Student: The target is a response regulator receiver protein from Bacteroidota.

Target sequence: MIKSNPKIFIVDDELLLSEMLTDYLKDQYEGFQIQSFSTGEACLQSLGEQPDVVVLDYYLNSKERDAANGIDILKQIKKRKRALPVIMLSSQESYGTAAQTIMYGAVHYVIKGQDAFKEIFELIKANV

Starting nanobody sequence: EVQLVESGGRLVRTGGSLRLSCAASGFTFSDYLMGWFRQAPGKEREVVAAILHNGKTTTHASFVKGRFTISRDNAKNTVYLQMNSLKPEDTAVYYCAAALNVKGFRERDFDYWGQGTQVTVSS

Here is the predicted structure of the unmutated complex.
Amino acid sequence: MIKSNPKIFIVDDELLLSEMLTDYLKDQYEGFQIQSFSTGEACLQSLGEQPDVVVLDYYLNSKERDAANGIDILKQIKKRKRALPVIMLSSQESYGTAAQTIMYGAVHYVIKGQDAFKEIFELIKANV
Amino acid sequence: EVQLVESGGRLVRTGGSLRLSCAASGFTFSDYLMGWFRQAPGKEREVVAAILHNGKTTTHASFVKGRFTISRDNAKNTVYLQMNSLKPEDTAVYYCAAALNVKGFRERDFDYWGQGTQVTVSS
Repeated sequence: MIKSNPKIFIVDDELLLSEMLTDYLKDQYEGFQIQSFSTGEACLQSLGEQPDVVVLDYYLNSKERDAANGIDILKQIKKRKRALPVIMLSSQESYGTAAQTIMYGAVHYVIKGQDAFKEIFELIKANV
Repeated sequence: EVQLVESGGRLVRTGGSLRLSCAASGFTFSDYLMGWFRQAPGKEREVVAAILHNGKTTTHASFVKGRFTISRDNAKNTVYLQMNSLKPEDTAVYYCAAALNVKGFRERDFDYWGQGTQVTVSS
């Protein structure tokens, strides 16, 4: 990890999960600057703040559980900031879904499992 | 057989304090995310607080912020909810719940449930 104060964007419509992940990451490294967004659109509007990494939930719609809005947001992030690392986070274990996110430029696909938070931390370290 | 047994619920006055406990057995407690939920009459079960298996990382619902604190003792297989500054709106059955995976904090995201303990807050 090269930067002393990496800026982390977390995009997840589940507020309590974002708060728990934020608490976890700050406990691992207090230098993280973490900003959370409940929608992909809010994240896109804030890309000018130059985040160093984005943790992006695959399912971004508190109203519509079947909408895979995370893929669309990933594509838009990569269109604007090709070099910006994006770590996908999902409760979905589909191999096809994981492969698709990698094809669209995600650096990794993390299943919301027992050690997901630790895995996210290690991936952030590797990409900032 | 997995068991989660809540205790400590009782009648308290507005502004009072109460500590709930949940004793766990039948699974490897230290691998699980633990949570407290509550259900008032006619309402859906809602998350109050959760604590990761590391015993340090927590989240709390906004309606209890600054008033309730979740904690756990992995050596005793027990999770706690310290409830301060209680209000009549906190009156509910409180449930202990366990999840192996950190998917979210809805009822369906948790694997095991206790039977609940009644908390009643009087005016």

Every structure and every effect on binding here comes from prediction of the complex, not from measurement.

Numbering each chain sequentially and taking the starting nanobody as the template, what does Arg106Tyr in its CDR3 do?

Tutor: It is predicted to destabilize the complex greatly. Arg106 forms a salt bridge with the target's Glu14, whereas tyrosine only rests against that residue. The backbone hydrogen bond from the binder's Thr58 to the target's Asp23 also disappears. A neutral ring is probably a poor substitute for a positive charge beside this acid.

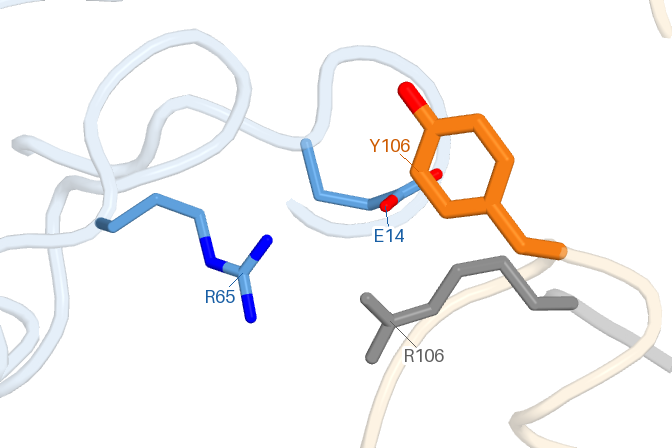
Arg106Tyr, with the old side chain in gray, the new one in orange and the target's Glu14 and Arg65 in blue. In every panel, a dashed line is a polar contact in that particular model; the text goes by what most predictions agree on, which may be fewer bonds.

Student: What about Thr59Trp in CDR2?

Tutor: This mutant is much less likely to bind, by the model. Thr59 hydrogen-bonds to the backbone of the target's Leu16 and fits against both Leu16 and Met20. With tryptophan, the nanobody cannot be placed reliably, so the new contacts are unknown. The large ring may not fit where a small hydroxyl-bearing residue does.

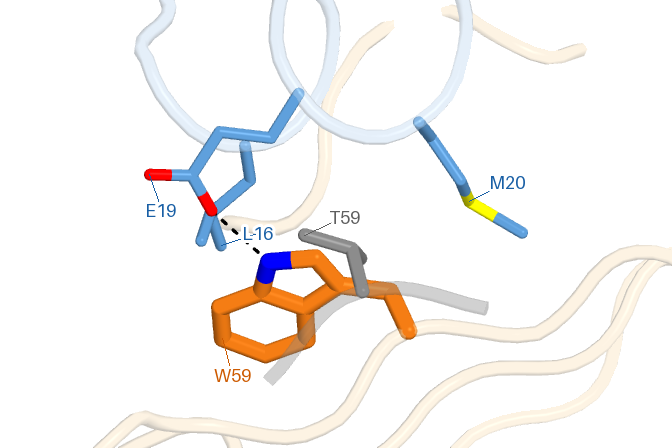
Thr59Trp beside the target's Leu16, Glu19 and Met20.

Student: And Asp31Asn in CDR1?

Tutor: It is predicted to be harmful. Both side chains only graze the target's Gln114, and the binder's Phe105 even gains a backbone hydrogen bond to the target's Glu14. The contacts do not explain the decline.

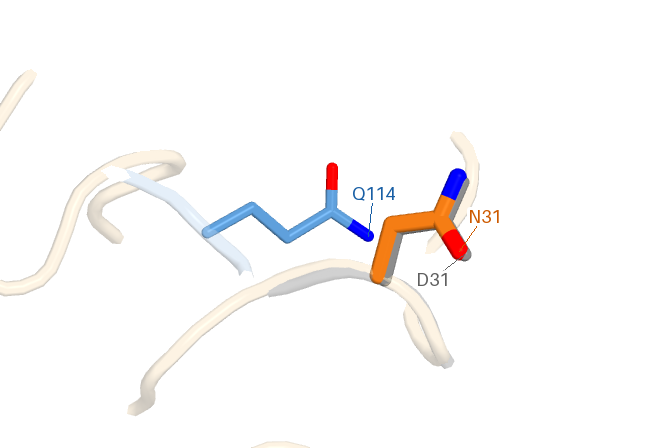
Asp31Asn near the target's Gln114.

Student: How does Lys56Met in CDR2 fare?

Tutor: It is predicted to be very harmful. Lys56 makes a salt bridge with Asp27 on a target helix, and the mutant has no dependable binding position. Methionine keeps much of lysine's length but none of its charge, which suggests that the charge is what counts.

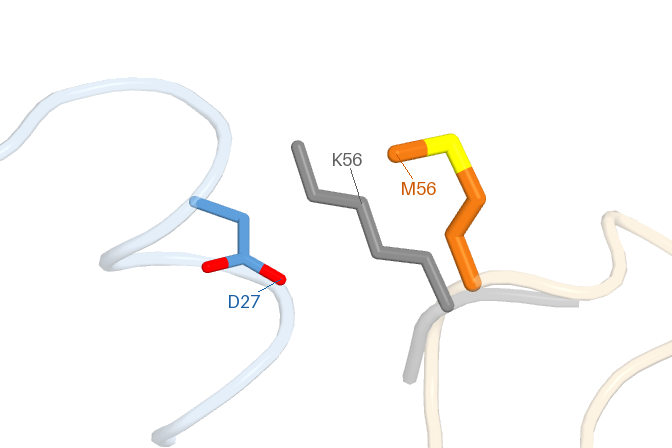
Lys56Met with the target's Asp27.

Student: Back at position 59, what happens with Thr59Phe?

Tutor: By the model, binding becomes far less likely. Phenylalanine has no hydroxyl to offer the backbone of the target's Leu16, and the arrangement of the complex is again uncertain. Together with tryptophan, it suggests that this spot against the helix does not suit a bulky aromatic.

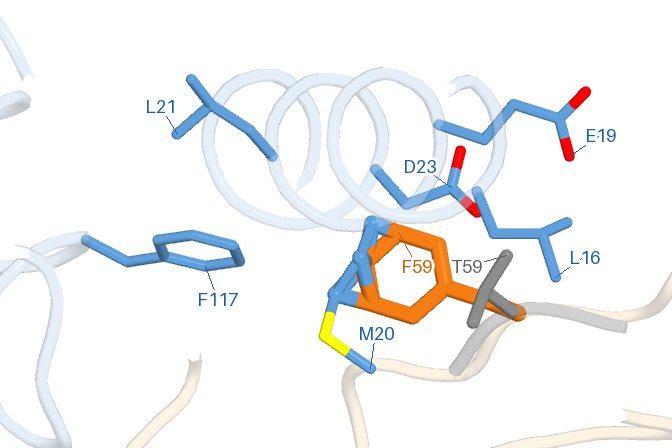
Thr59Phe among target residues including Leu16, Glu19, Met20 and Asp23.

Student: What does Ile51Tyr in CDR2 do?

Tutor: It is predicted to be strongly destabilizing. Ile51 has only marginal contact with the target's Met20, yet the mutant yields no trustworthy complex. This position usually points into a nanobody's core, so tyrosine might disturb the support for CDR2, though the contacts cannot show that.

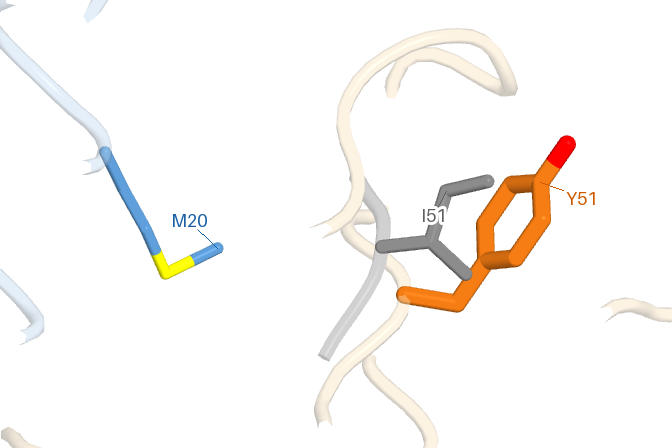
Ile51Tyr and the target's Met20.

Student: And Val102Gly in CDR3?

Tutor: The model makes this mutant much less likely to bind. Val102 lies against the target's Phe117, and with glycine no clear binding mode emerges. Glycine removes the hydrophobic side chain and makes a loop more flexible, and either could be responsible.

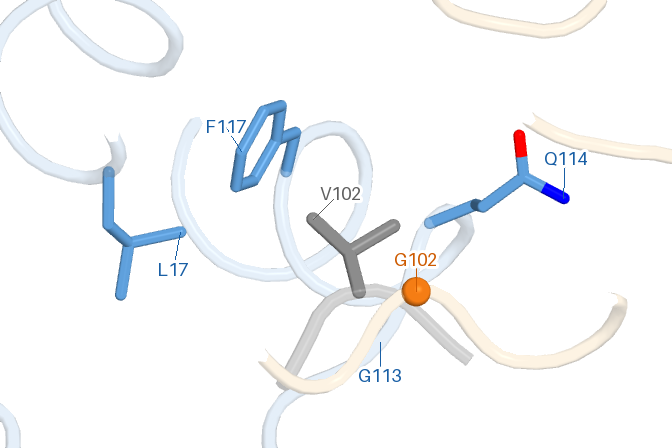
Val102Gly with the target's Leu17, Gly113, Gln114 and Phe117.

Student: What comes of Thr58Ile in CDR2?

Tutor: A large destabilization is predicted. Thr58 hydrogen-bonds to the target's Asp23 through its backbone, which isoleucine could in principle do too. The mutant's placement is too uncertain to read, so the cause remains open.

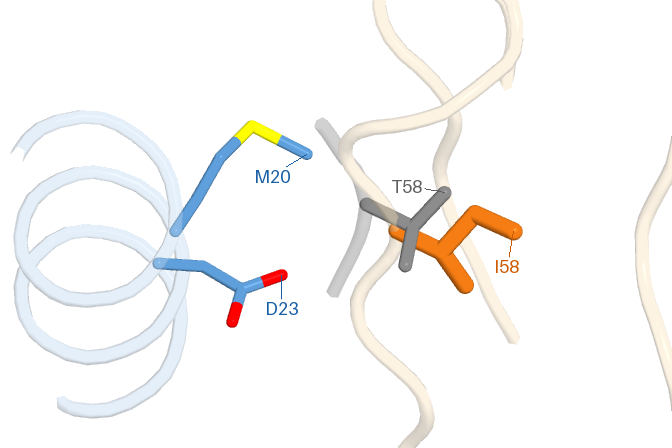
Thr58Ile next to the target's Met20 and Asp23.

Student: How about His53Ser, in the same loop?

Tutor: It is predicted to be very harmful. His53 only brushes the target's Gln114 and Asp115, while serine hydrogen-bonds to Gln114 through both backbone and side chain. Those contacts do not account for the result, and they show that added hydrogen bonds need not improve a design.

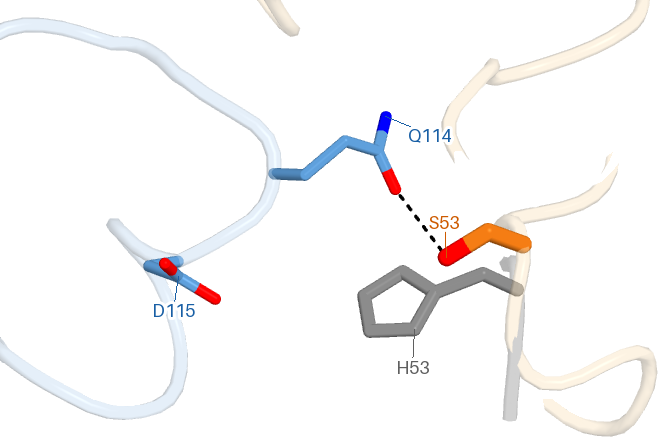
His53Ser near the target's Gln114 and Asp115.

Student: What is the effect of Leu33Phe in CDR1?

Tutor: The mutant is far less likely to bind, according to the model. Leu33 sits against the target's Met20, and with phenylalanine the nanobody finds no convincing position. The binder's Thr57, Thr59 and Phe105 also surround that methionine, so there may be little room for a larger, rigid side chain.

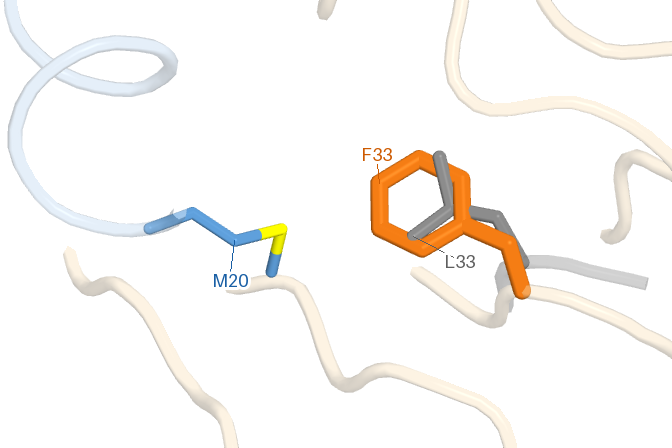
Leu33Phe beside the target's Met20.

Student: And Asn101His in CDR3?

Tutor: That is predicted to destabilize the complex severely. Asn101 nestles against the target's Gly113 and hydrogen-bonds to the backbone of its Gln114. The mutant gives no reliable contacts to compare, but a ring may be unable to reproduce the short amide's fit against this loop.

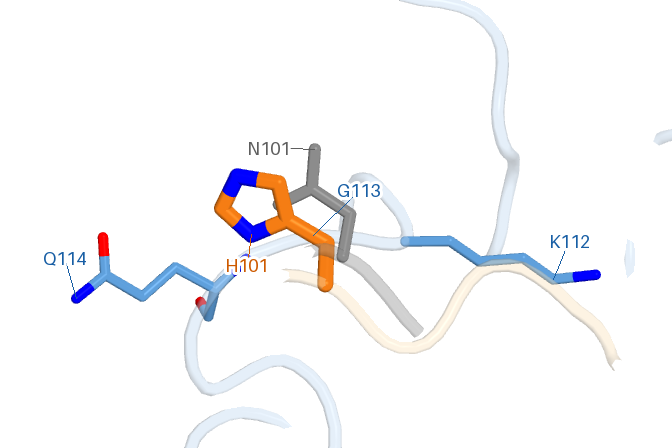
Asn101His with the target's Lys112, Gly113 and Gln114.

Student: What about Asn101Lys at the same position?

Tutor: It too is predicted to be very harmful, and the binding geometry is unresolved. Lysine replaces the amide that bonds to the target's Gln114 with a long, charged side chain. Its length is a plausible problem, and the target's nearby Lys112 might add repulsion.

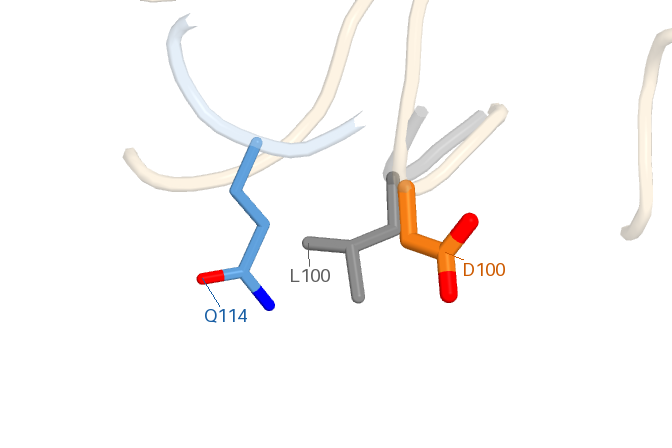
Asn101Lys alongside the target's Lys112, Gly113 and Gln114.

Student: One residue earlier, what does Leu100Asp do?

Tutor: It makes binding much less likely, by the model. Leu100 leans on the target's Gln114, and the aspartate mutant has no well-defined place on the target. Aspartate offers less surface for contact, and its charge is probably costly to shield from water there.

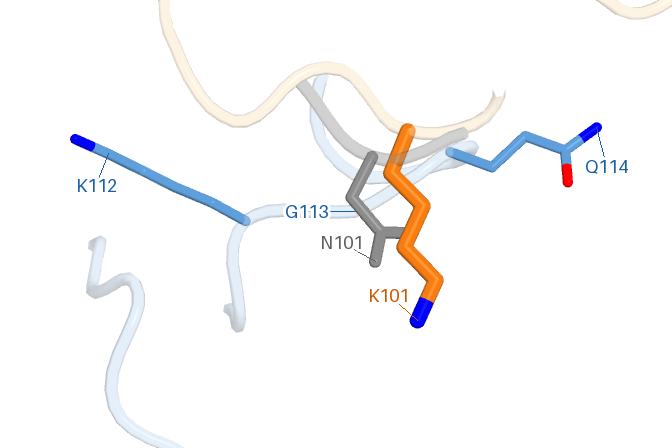
Leu100Asp and the target's Gln114.

Student: How does Asp31His in CDR1 turn out?

Tutor: It is predicted to be strongly destabilizing. Histidine, like aspartate, hardly reaches the target's Gln114, but CDR2 loses contacts: Thr57 and Thr58 let go of the target's Asp23, and Thr59 no longer fits snugly against its Leu16. The nanobody may shift as a whole, although the local contacts do not say why.

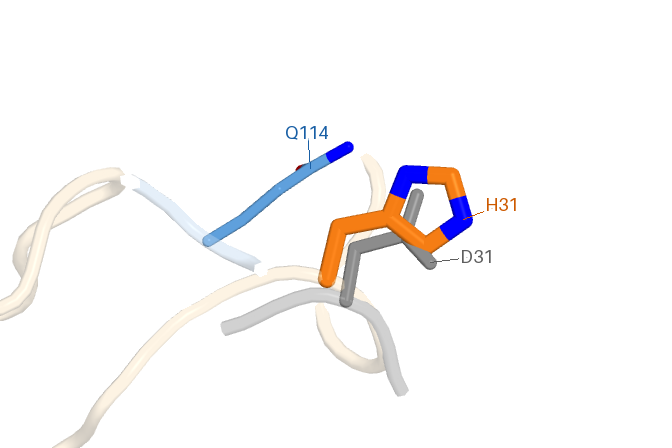
Asp31His near the target's Gln114.

Student: What about Leu100Tyr in CDR3?

Tutor: This substitution is predicted to stabilize the complex, and the mutant replaces the starting nanobody as the template. Tyrosine lies against the target's Gln114 as leucine does, and the binder's Asp31 gains a backbone hydrogen bond to the same glutamine. Given the aspartate result, a broad, uncharged side chain seems to suit this position, perhaps by holding Gln114 where its neighbors can bond to it.

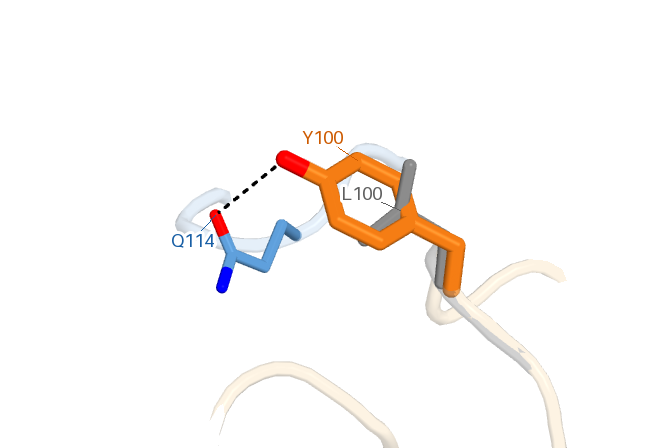
Leu100Tyr and the target's Gln114.

Student: With Tyr100 in place, what does Asn101Gln do?

Tutor: It is predicted to be very harmful, so the template keeps Asn101. Glutamine gives up the contacts with the target's Gly113 and Gln114, instead touching its Lys112 and hydrogen-bonding to its Glu93. Some contacts appear elsewhere, such as the binder's Leu52 with the target's Phe117. However, the binder's Asp31 loses its backbone bond to Gln114, and its Thr57 and Thr58 lose the target's Asp23. Histidine, lysine and glutamine are all larger than asparagine, so its short reach probably matters.

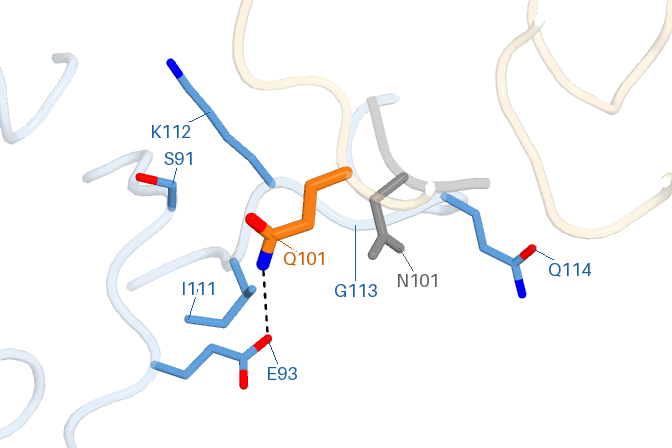
Asn101Gln among target residues including Glu93, Lys112, Gly113 and Gln114.

Student: And Phe105Leu in CDR3, on that same template?

Tutor: This mutant is more likely to bind, by the model, and becomes the template. Leucine keeps phenylalanine's contacts with the target's Leu16, Leu17 and Met20, and its backbone hydrogen-bonds to the target's Glu14. The binder's His53 gains a bond to the backbone of the target's Gln114, while the binder's Lys103 meets the target's Ser91 and makes a backbone hydrogen bond to its Lys112. A smaller hydrophobic residue may cover the same patch while letting the loops settle closer.

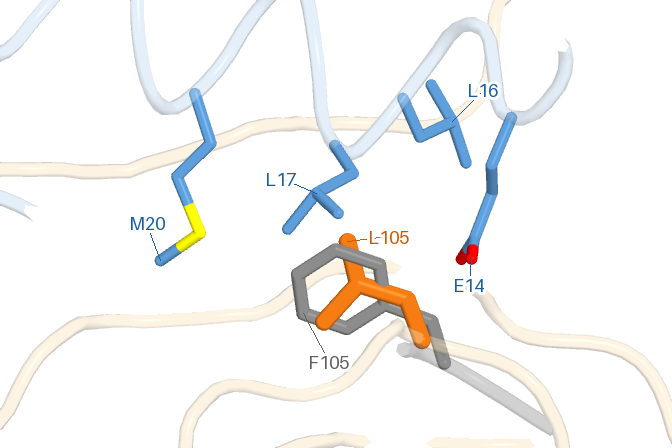
Phe105Leu with the target's Glu14, Leu16, Leu17 and Met20.

Student: Which design is best overall?

Tutor: The one carrying Leu100Tyr and Phe105Leu. By the model, it is more likely to bind than the starting nanobody, and its interface is predicted with confidence.

Final sequence: EVQLVESGGRLVRTGGSLRLSCAASGFTFSDYLMGWFRQAPGKEREVVAAILHNGKTTTHASFVKGRFTISRDNAKNTVYLQMNSLKPEDTAVYYCAAAYNVKGLRERDFDYWGQGTQVTVSS

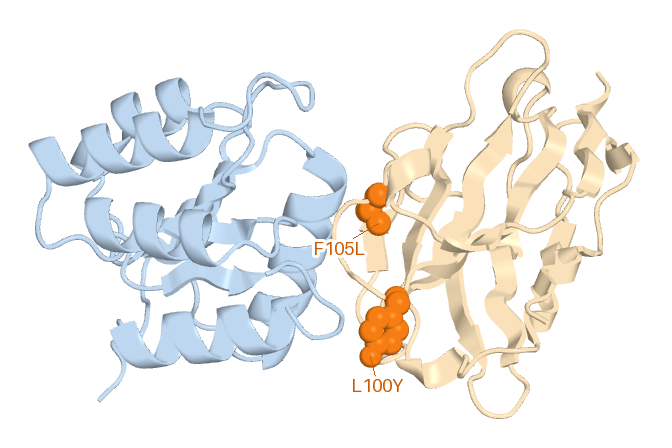
The whole final complex, with the target in pale blue, the binder in pale orange and the binder's Tyr100 and Leu105 side chains as orange spheres.

Student: So what does this target want from a binder?

Tutor: The predictions favor moderately sized side chains over the target's hydrophobic patch of Leu16, Leu17, Met20 and Phe117: leucine at binder positions 33 and 105, valine at 102 and threonine at 59. Along the target's loop from Lys112 to Gln114, they favor tyrosine at binder position 100 and a short asparagine at 101 to bond with the backbone. They also favor positive charges facing the target's acids, with the binder's Lys56 pairing with Asp27 and its Arg106 with Glu14 and, in the final design, Asp13.

They disfavor removing those charges, placing aromatic rings at binder positions 33, 51 or 59, enlarging 101, or using aspartate at 100 or glycine at 102. They also favor keeping the binder's Asp31, His53 and Thr58, where the substitutions tried are predicted to be harmful even though the starting side chains make little direct contact.